A binder at this site has to cover a patch of nonpolar and aromatic side chains while accommodating the positive and negative charges around it. The target is a restriction endonuclease type IV Mrr domain-containing protein from Pseudomonadota, and the starting design is a helical minibinder of 83 residues.

Target sequence: MKEVTAVTEIADLLYGFLPGSGNSRTSFPLAANEAGVGEFWQPGSKLPSLVQLLSMTLEHRRNRFCPLINAIVRQSMTWRRGHNDPLKREEIEHLNTLLRGVSFRIPELSDESFLGMLPRRDPPPQKEKATPGKPTAAQLASLAGQLIEVSKLEPQPRGYAFEKFLRELFDAYGLAPRASFRLVGEQIDGSFSLDGETYLLEAKWKNDLSGITDLHAFSGKVQTKAKWARGLFISHTGFSDDGLTAFGKAPTSIICMDGFDLHETLTRQLPLGDVLAKKIRRAAETGGPFIRVRELF

Starting binder: GNGGSSEENEAYSQLIKQVIEFAALHFVERYEDHDVSVETIARLVREEVAEYQGRPLSQENLDYVEEMAEKHYNTMLERKARR

The predicted pose of the binder on its target:
């Protein structure tokens, strides 16, 4: 339904507006109480609780939805200011756009005397419009920085952060509608389509290099699909020389990337389709599954 | 060289510093359970970044390699000490 999708988008935006709990005088449960819908806030993970709050309000107490949003925004102005991250005008303008998806227009949030008091977000470096499948320079720079921040995490939260990174990477390249990812332990399994080709994806971030056992297991997964399927294996830490040598003349349908390949693709603003196509071509010419991006461009 | 605007040179310098930090994080993690020195990490970072840009590093960037290698090597040692 359009309303369920709109609620999810509103929740994603509001996520950064307030805490879900804490000792603050401002929070989602306090804003919900102020609006008379406090019983719709369920303790737990913040995003699911927020989605439930919005959904239940729209479904069961629709006349309280505007008061709820106004309470969230009012409390957010205080909470964000107290954390040296004041609420930005562009966030409210985005919120107003999303609210139309649930058929709401909240006059207080469109009032220029209110909007004029809000600081503006730093403009993007250039006024580039995103082209489907061609990420902007700003998107790529943001992803490259995100990869560095993921590198600083402990292994457990790193796995979740790496999955999020890959989803955002694929979104920036326009692959998200045809992509599916699942984190299983420290490994991300998935699939995507690019330029009419179907890829199986395995991605992992471990301290150890990926070796022959990992490559053979992935090759087996690819071979159990139709013969036309390709495989992309991402090992952030890289691949052992012994593993690559022992894997040898693998089927040319399997190609590899490491963390340097990911980062270089982003920082040199390379089209992902071109990266994969060149890797496939060179793998066919050499018989090896791992040819570095720096060797191809 | 004698070319390039000040803004373009600054942006490129910041890009190379990002590549340096990424390489330092990568090699420290890669060799965490190996008995390698911080000097070895710094050498690996220098070699990686020189290949990335296709030319030798400036002195400023060489200093930054030392800084990032030491920073992340010490962070790794602190983590290992808490285990």
């Amino acid at each position: 339904m359009k309303e369920v999708t709109a609620v999810t988008e509103i929740a994603d935006l509001l996520y950064g507006f307030l805490p879900g709990s804490g000792n603050s005088r401002t929070s989602f449960p306090l804003a919900a109480n102020e609006a008379g819908v406090g019983e719709f806030w369920q303790p737990g993970s913040k995003l699911p609780s927020l989605v439930q709050l919005l959904s239940m309000t729209l479904e069961h107490r629709r006349n309280r939805f505007c008061p709820l949003i106004n309470a969230i925004v009012r409390q957010s102005m205080t909470w964000r200011r107290g954390h040296n991250d004041p609420l930005k005008r562009e966030e409210i303008e985005h919120l107003n756009t999303l609210l139309r998806g649930v058929s709401f227009r909240i006059p207080e949030l469109s009032d220029e005397s209110f909007l004029g008091m809000l600081p503006r977000r730093d403009p993007p470096p250039q006024k580039e419009k995103a082209t489907p499948g061609k990420p902007t320079a700003a998107q790529l720079a943001s992803l490259a920085g995100q990869l560095i921040e993921v590198s600083k995490l402990e292994p457990q939260p790193r796995g979740y952060a790496f999955e999020k990174f890959l989803r955002e990477l694929f979104d920036a390249y326009g692959l998200a509608p045809r992509a599916s990812f699942r984190l299983v332990g420290e490994q991300i399994d998935g699939s995507f389509s690019l330029d009419g080709e179907t890829y199986l994806l395995e991605a992992k971030w471990k301290n150890d290099l990926s070796g022959i056992t990992d490559l053979h297991a992935f090759s087996g997964k690819v071979q159990t699909k139709a013969k036309w399927a390709r495989g992309l294996f991402i090992s952030h830490t890289g691949f052992s020389d012994d593993g690559l040598t022992a894997f040898g003349k693998a089927p040319t349908s399997i190609i590899c990337m490491d963390g340097f390949d990911l980062h270089e693709t982003l920082t040199r603003q390379l089209p992902l389709g071109d990266v994969l196509a060149k890797k496939i071509r060179r793998a066919a010419e050499t018989g090896g599954p791992f040819i570095r991006v720096r060797e191809l461009f | 060289g004698n070319g390039g605007s000040s803004e373009e040179n600054e942006a490129y310098s910041q890009l190379i510093k990002q590549v340096i930090e990424f390489a330092a994080l990568h090699f420290v993690e890669r060799y965490e359970d190996h008995d390698v020195s911080v000097e070895t990490i710094a050498r690996l970072v220098r070699e990686e970044v020189a290949e990335y840009q296709g030319r030798p590093l400036s002195q400023e960037n060489l200093d930054y390699v030392e800084e990032m290698a030491e920073k992340h090597y010490n962070t790794m040692l602190e983590r290992k000490a808490r285990r």

All structures and binding effects here are computed, and confirming them would take experiments. Each design is made from the baseline, the best binder so far, and compared with it. Replacements are always in the binder.

## Design 1: positions 23 and 30

Both replacements in p.Ala23Phe + p.Arg30Ser fall in helix 1, where Ala23 touches target Phe260 and Arg30 lies against target Leu209 and Thr237. The design ranks far lower than the start, and no reliable binding arrangement emerges. Phenylalanine may crowd Phe260, or serine may be too short to keep the arginine's contacts.

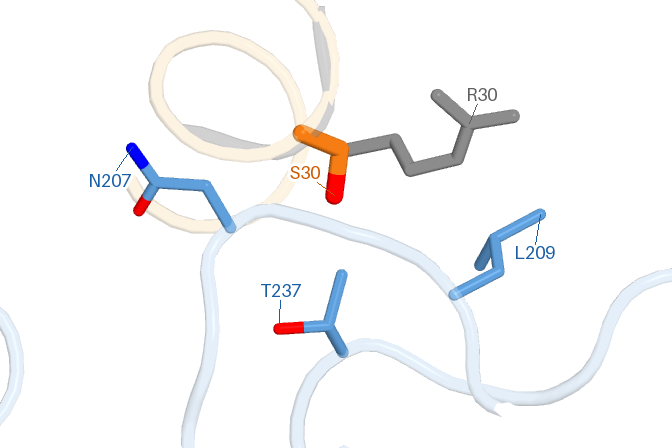
The p.Arg30Ser replacement is overlaid on the baseline pose, with the old side chain gray, the new one orange, and target Asn207, Leu209 and Thr237 blue. Throughout, dashed lines are the polar contacts of just the one model drawn; the description keeps to bonds found in a majority of the models.

## Design 2: positions 23 and 30 again

The pair p.Ala23Pro + p.Arg30Met alters the same contacts with target Phe260, Leu209 and Thr237. Predicted affinity falls steeply, and the binder's placement is uncertain. Proline lacks the backbone hydrogen that a helix needs, which makes it a plausible cause, although methionine may contribute.

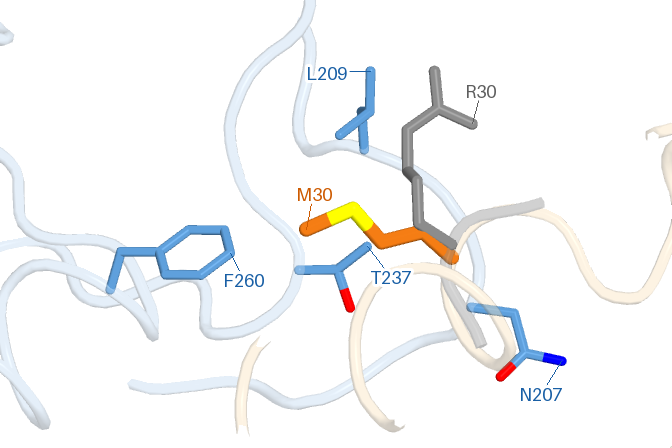
The p.Arg30Met replacement is overlaid on the baseline pose near target Leu209, Thr237 and Phe260.

## Design 3: positions 25 and 30

In p.Leu25Asp + p.Arg30Asn, Arg30 changes along with Leu25, which rests against target Ser151 and Lys152. This design scores far below the baseline and yields no dependable complex. Burying a charge where leucine sat could be costly, as could shortening residue 30.

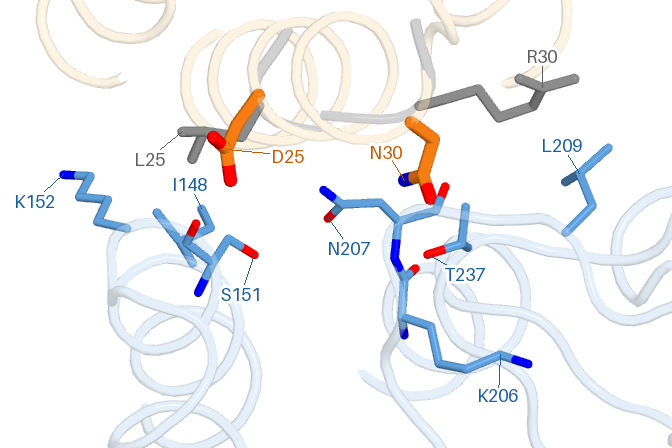
The pair p.Leu25Asp + p.Arg30Asn is overlaid on the baseline pose beside target Ser151, Lys152, Leu209 and Thr237.

## Design 4: position 22

The single replacement p.Phe22Thr changes a helix 1 ring that nestles among target Leu147, Ile148, His236, Gly259, Phe260 and His263. It is computed to be strongly unfavorable, with no well-defined bound position. Threonine is small and partly polar, so it probably leaves this pocket unfilled.

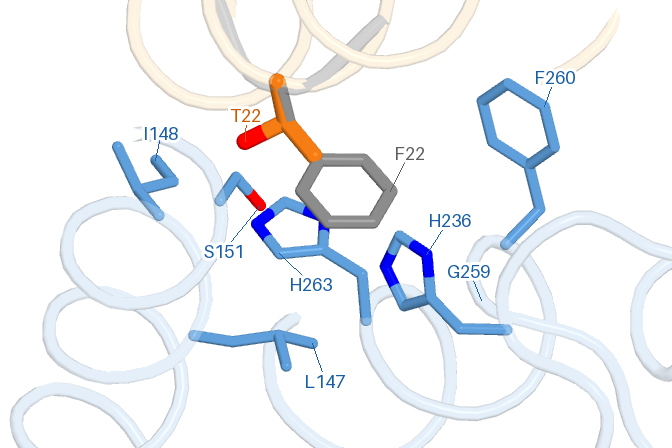
The p.Phe22Thr replacement is overlaid on the baseline pose among target Leu147, Ile148, Phe260 and His263.

## Design 5: positions 25 and 51

Next comes p.Leu25His + p.Glu51Ser. Leu25 touches target Ser151 and Lys152, while Glu51, in helix 2, forms a salt bridge with target Arg294. The design ranks lower.

The binder shifts: His25 hydrogen-bonds to the backbone of target Asn207, and Ser51 only grazes Arg294. Binder Gln18 gains hydrogen bonds, but binder Glu21 loses its salt bridge to target Lys152, and Phe22 parts from target Leu147 and Ile148. The new contacts apparently do not repay these losses.

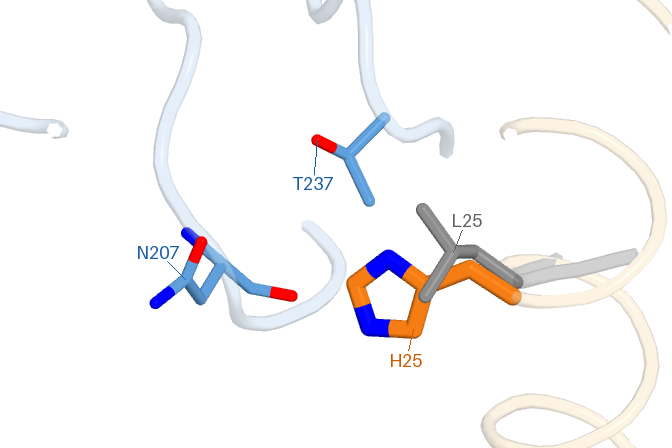
The p.Leu25His replacement appears near target Asn207 and Thr237, with the old binder overlaid on the new pose.

## Design 6: position 26

With p.His26Leu, the change is to a helix 1 histidine that touches target Thr237 and Phe260. Predicted affinity rises, and this design becomes the baseline.

Leu26 contacts target His236, Gly259 and Phe260, all of which also border binder Phe22. Leucine probably extends that nonpolar cluster, and it costs less to remove from water than histidine. Binder Arg30 gains a hydrogen bond to the backbone of target Thr237 and a salt bridge with target Asp258. Binder Asp33, however, now sits near another negative charge, target Asp208.

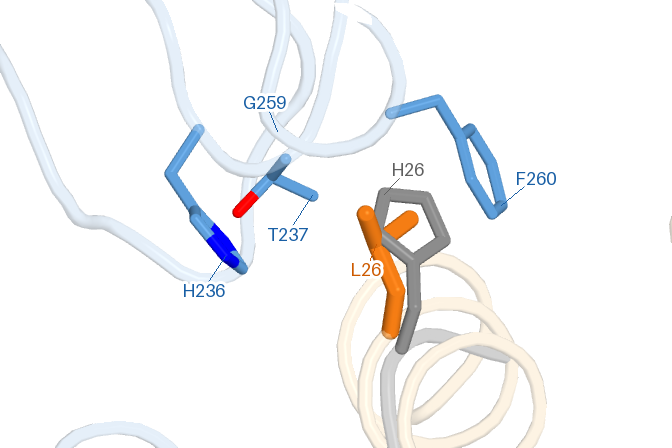
The p.His26Leu replacement is shown with target His236, Thr237, Gly259 and Phe260.

## Design 7: position 29

With Leu26 carried forward, p.Glu29Ile replaces a helix 1 glutamate that pairs with target Arg158, hydrogen-bonds to target Trp205 and touches target Asn207. Predicted affinity is much lower. Ile29 lies against target Ser151, the binder moves, and its Arg30 loses the bridge to Asp258. The likely problem is that a hydrocarbon side chain can supply neither of the glutamate's polar interactions.

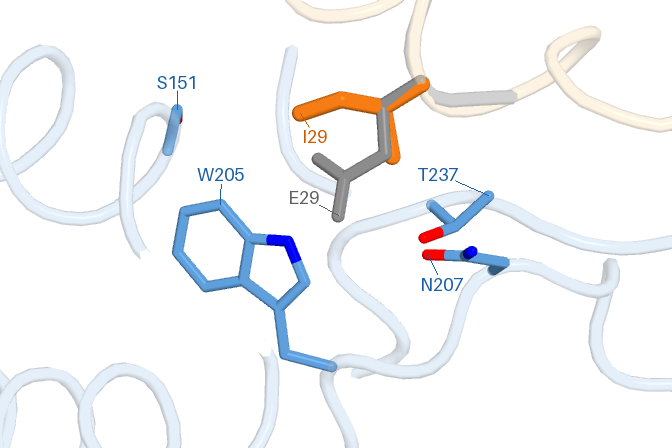
The p.Glu29Ile replacement appears near target Ser151, Trp205 and Asn207, with the old binder overlaid on the new pose.

## Design 8: positions 22 and 48

The pair p.Phe22Met + p.Glu48Gln changes the pocket ring and a helix 2 glutamate that touches target Phe260 and bridges to target Arg292 and Arg294. It scores far below the baseline, and its binding geometry is unresolved. Flexible methionine may substitute poorly for a flat ring, and neutral glutamine cannot form salt bridges. Either could account for the drop.

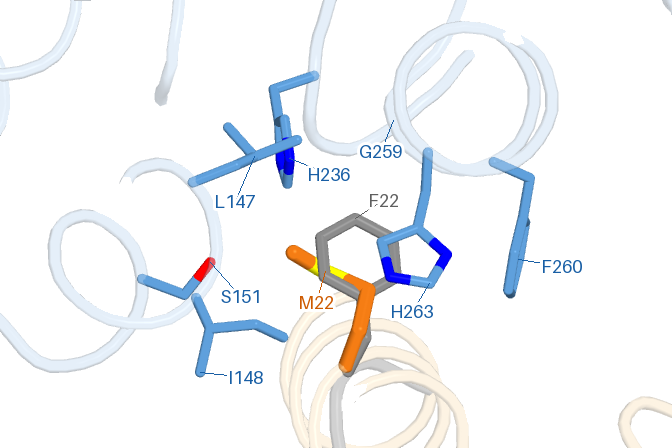
The p.Phe22Met replacement is shown among target Leu147, Ile148, His236, Phe260 and His263.

## Design 9: positions 52 and 82

In p.Tyr52Glu + p.Arg82Met, the original helix 2 tyrosine leans on target Glu264 and hydrogen-bonds to target Thr267, while the helix 3 arginine pairs with target Glu154. The design ranks much lower. Glu52 puts a negative charge beside Glu264 and lacks the hydrogen bond, and Met82 makes no lasting contact. Repulsion and the lost salt bridge may both matter.

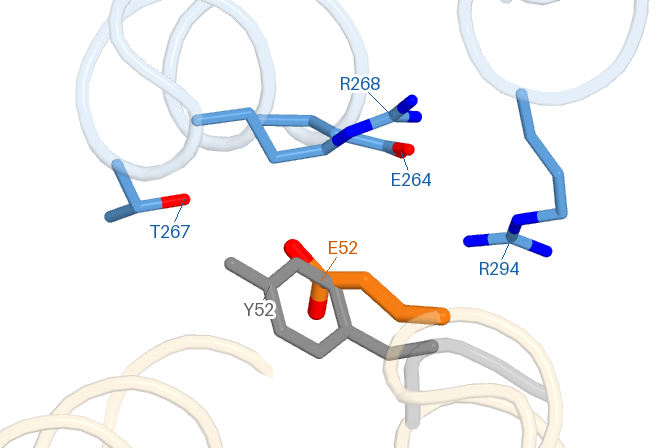
The p.Tyr52Glu replacement is shown with target Glu264, Thr267, Arg268 and Arg294.

## Design 10: position 29 again

The replacement p.Glu29Lys reverses the charge that faces target Arg158 and Trp205. Predicted affinity falls sharply. Lys29 hydrogen-bonds to the backbone of target Ser151 but brings its positive charge close to Arg158. Together with the isoleucine result, this suggests that the position prefers an acid.

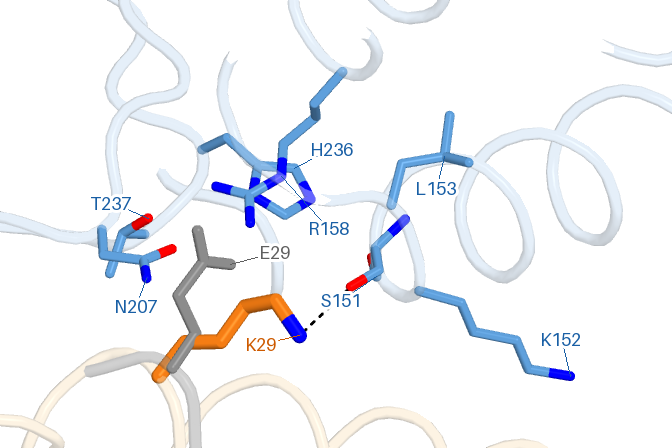
The p.Glu29Lys replacement is shown with target Ser151, Arg158 and Asn207.

## Design 11: position 32

In the loop after helix 1, p.Glu32Pro replaces a residue that only brushes target Asn207. It is computed to be unfavorable. Pro32 has no consistent target partner, yet the changes elsewhere look helpful, including the separation of binder Asp33 from target Asp208. The contacts do not explain this result; proline may restrict the loop's shape.

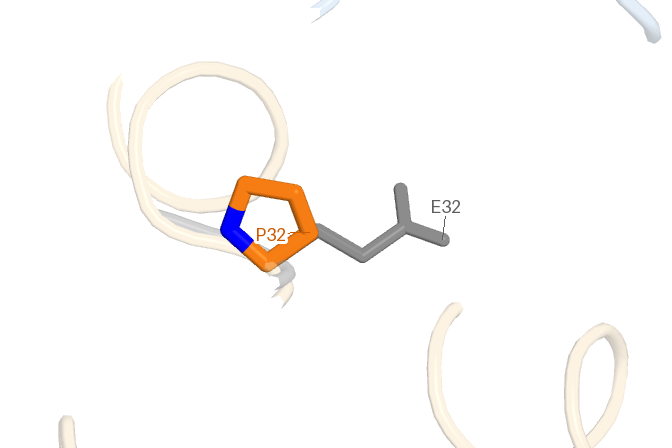
The p.Glu32Pro replacement is shown with the old binder overlaid on the new pose and no target residue near enough to draw.

## Design 12: positions 30 and 52

The pair p.Arg30Tyr + p.Tyr52Asp replaces the arginine contacting target Leu209, Thr237 and Asp258 and the tyrosine contacting target Glu264 and Thr267. It ranks far lower, with no trustworthy placement on the target. Tyr30 cannot keep the salt bridge, and Asp52 may be repelled by Glu264, as suggested for Glu52.

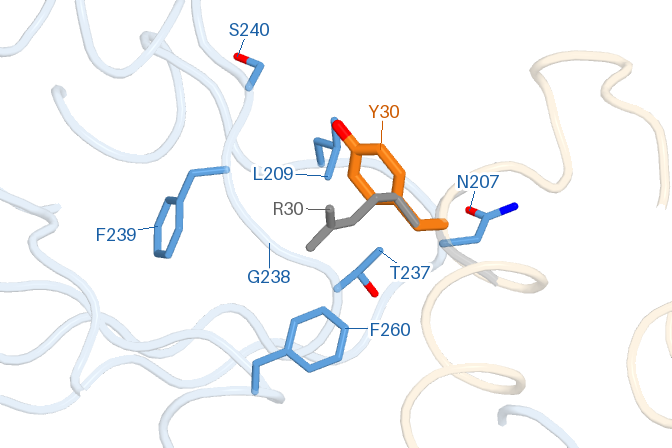
The p.Arg30Tyr replacement is overlaid on the baseline pose near target Leu209, Thr237 and Phe260.

## Design 13: position 22 again

With p.Phe22Arg, arginine replaces the ring enclosed by target Leu147, Ile148, Phe260 and their neighbors. Predicted affinity is far lower, and no convincing complex forms. Size alone seems insufficient here, since a charged group would have to shed water to enter a largely nonpolar pocket.

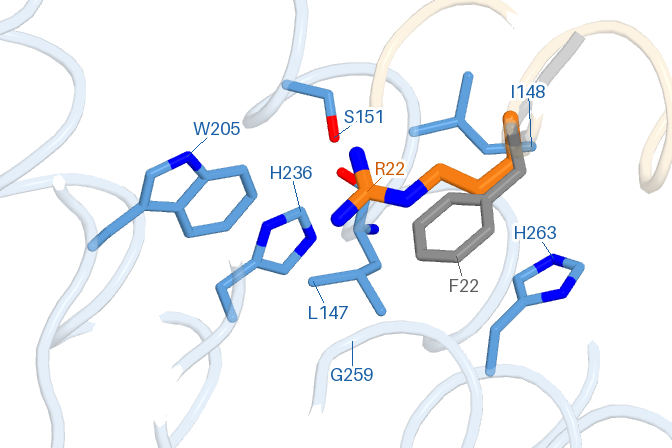
The p.Phe22Arg replacement is overlaid on the baseline pose among target Leu147, Ile148, His236 and His263.

## Design 14: positions 29 and 33

The pair p.Glu29Asp + p.Asp33Asn shortens the acid facing target Arg158 and Trp205, and neutralizes a loop aspartate that hydrogen-bonds to target Asn207 near target Asp208. It scores above the baseline, and both replacements are kept.

Asp29 retains the salt bridge and hydrogen bond, while Asn33 bonds to the Asn207 backbone without placing a like charge near Asp208. Binder Glu32 gains a hydrogen bond to Asn207 and Leu26 reaches target Thr237, although Arg30 loses its bridge to target Asp258. Relief of repulsion is a plausible explanation, but neither replacement is tested alone.

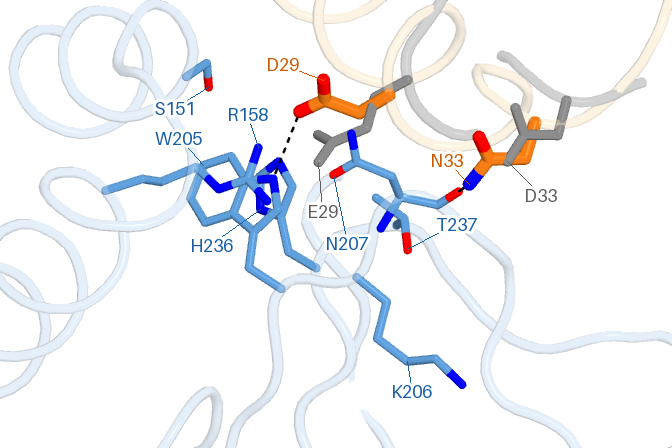
The pair p.Glu29Asp + p.Asp33Asn is shown with target Arg158, Trp205 and Asn207.

## What the predictions favor

The best design is Design 14, which carries p.His26Leu + p.Glu29Asp + p.Asp33Asn and ranks far higher than the start.

Final binder: GNGGSSEENEAYSQLIKQVIEFAALLFVDRYENHDVSVETIARLVREEVAEYQGRPLSQENLDYVEEMAEKHYNTMLERKARR

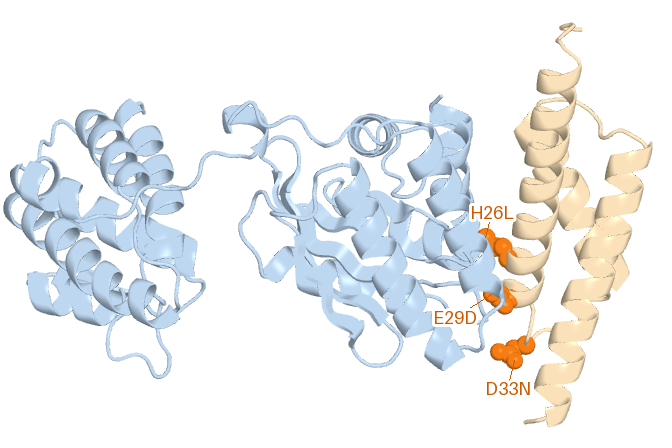
The final complex shows the target in pale blue and the binder in pale orange, with side chains that differ from the start as orange spheres.

Helix 1 carries the center of the modelled interface. The predictions favor phenylalanine at binder position 22 and leucine at 26, both against target Phe260, with an acid at 29 for target Arg158 and Trp205. Aspartate there does well alongside a neutral amide at 33.

Evidence for the surrounding binder residues comes only from paired replacements. It supports keeping small Ala23, nonpolar Leu25, long Arg30 and aromatic Tyr52, along with acids at 48 and 51 facing target Arg292 and Arg294, and Arg82 facing target Glu154.

The predictions argue against a small polar or charged residue at 22, proline in helix 1 or at loop position 32, and like charges beside target Arg158, Glu264 or possibly Asp208.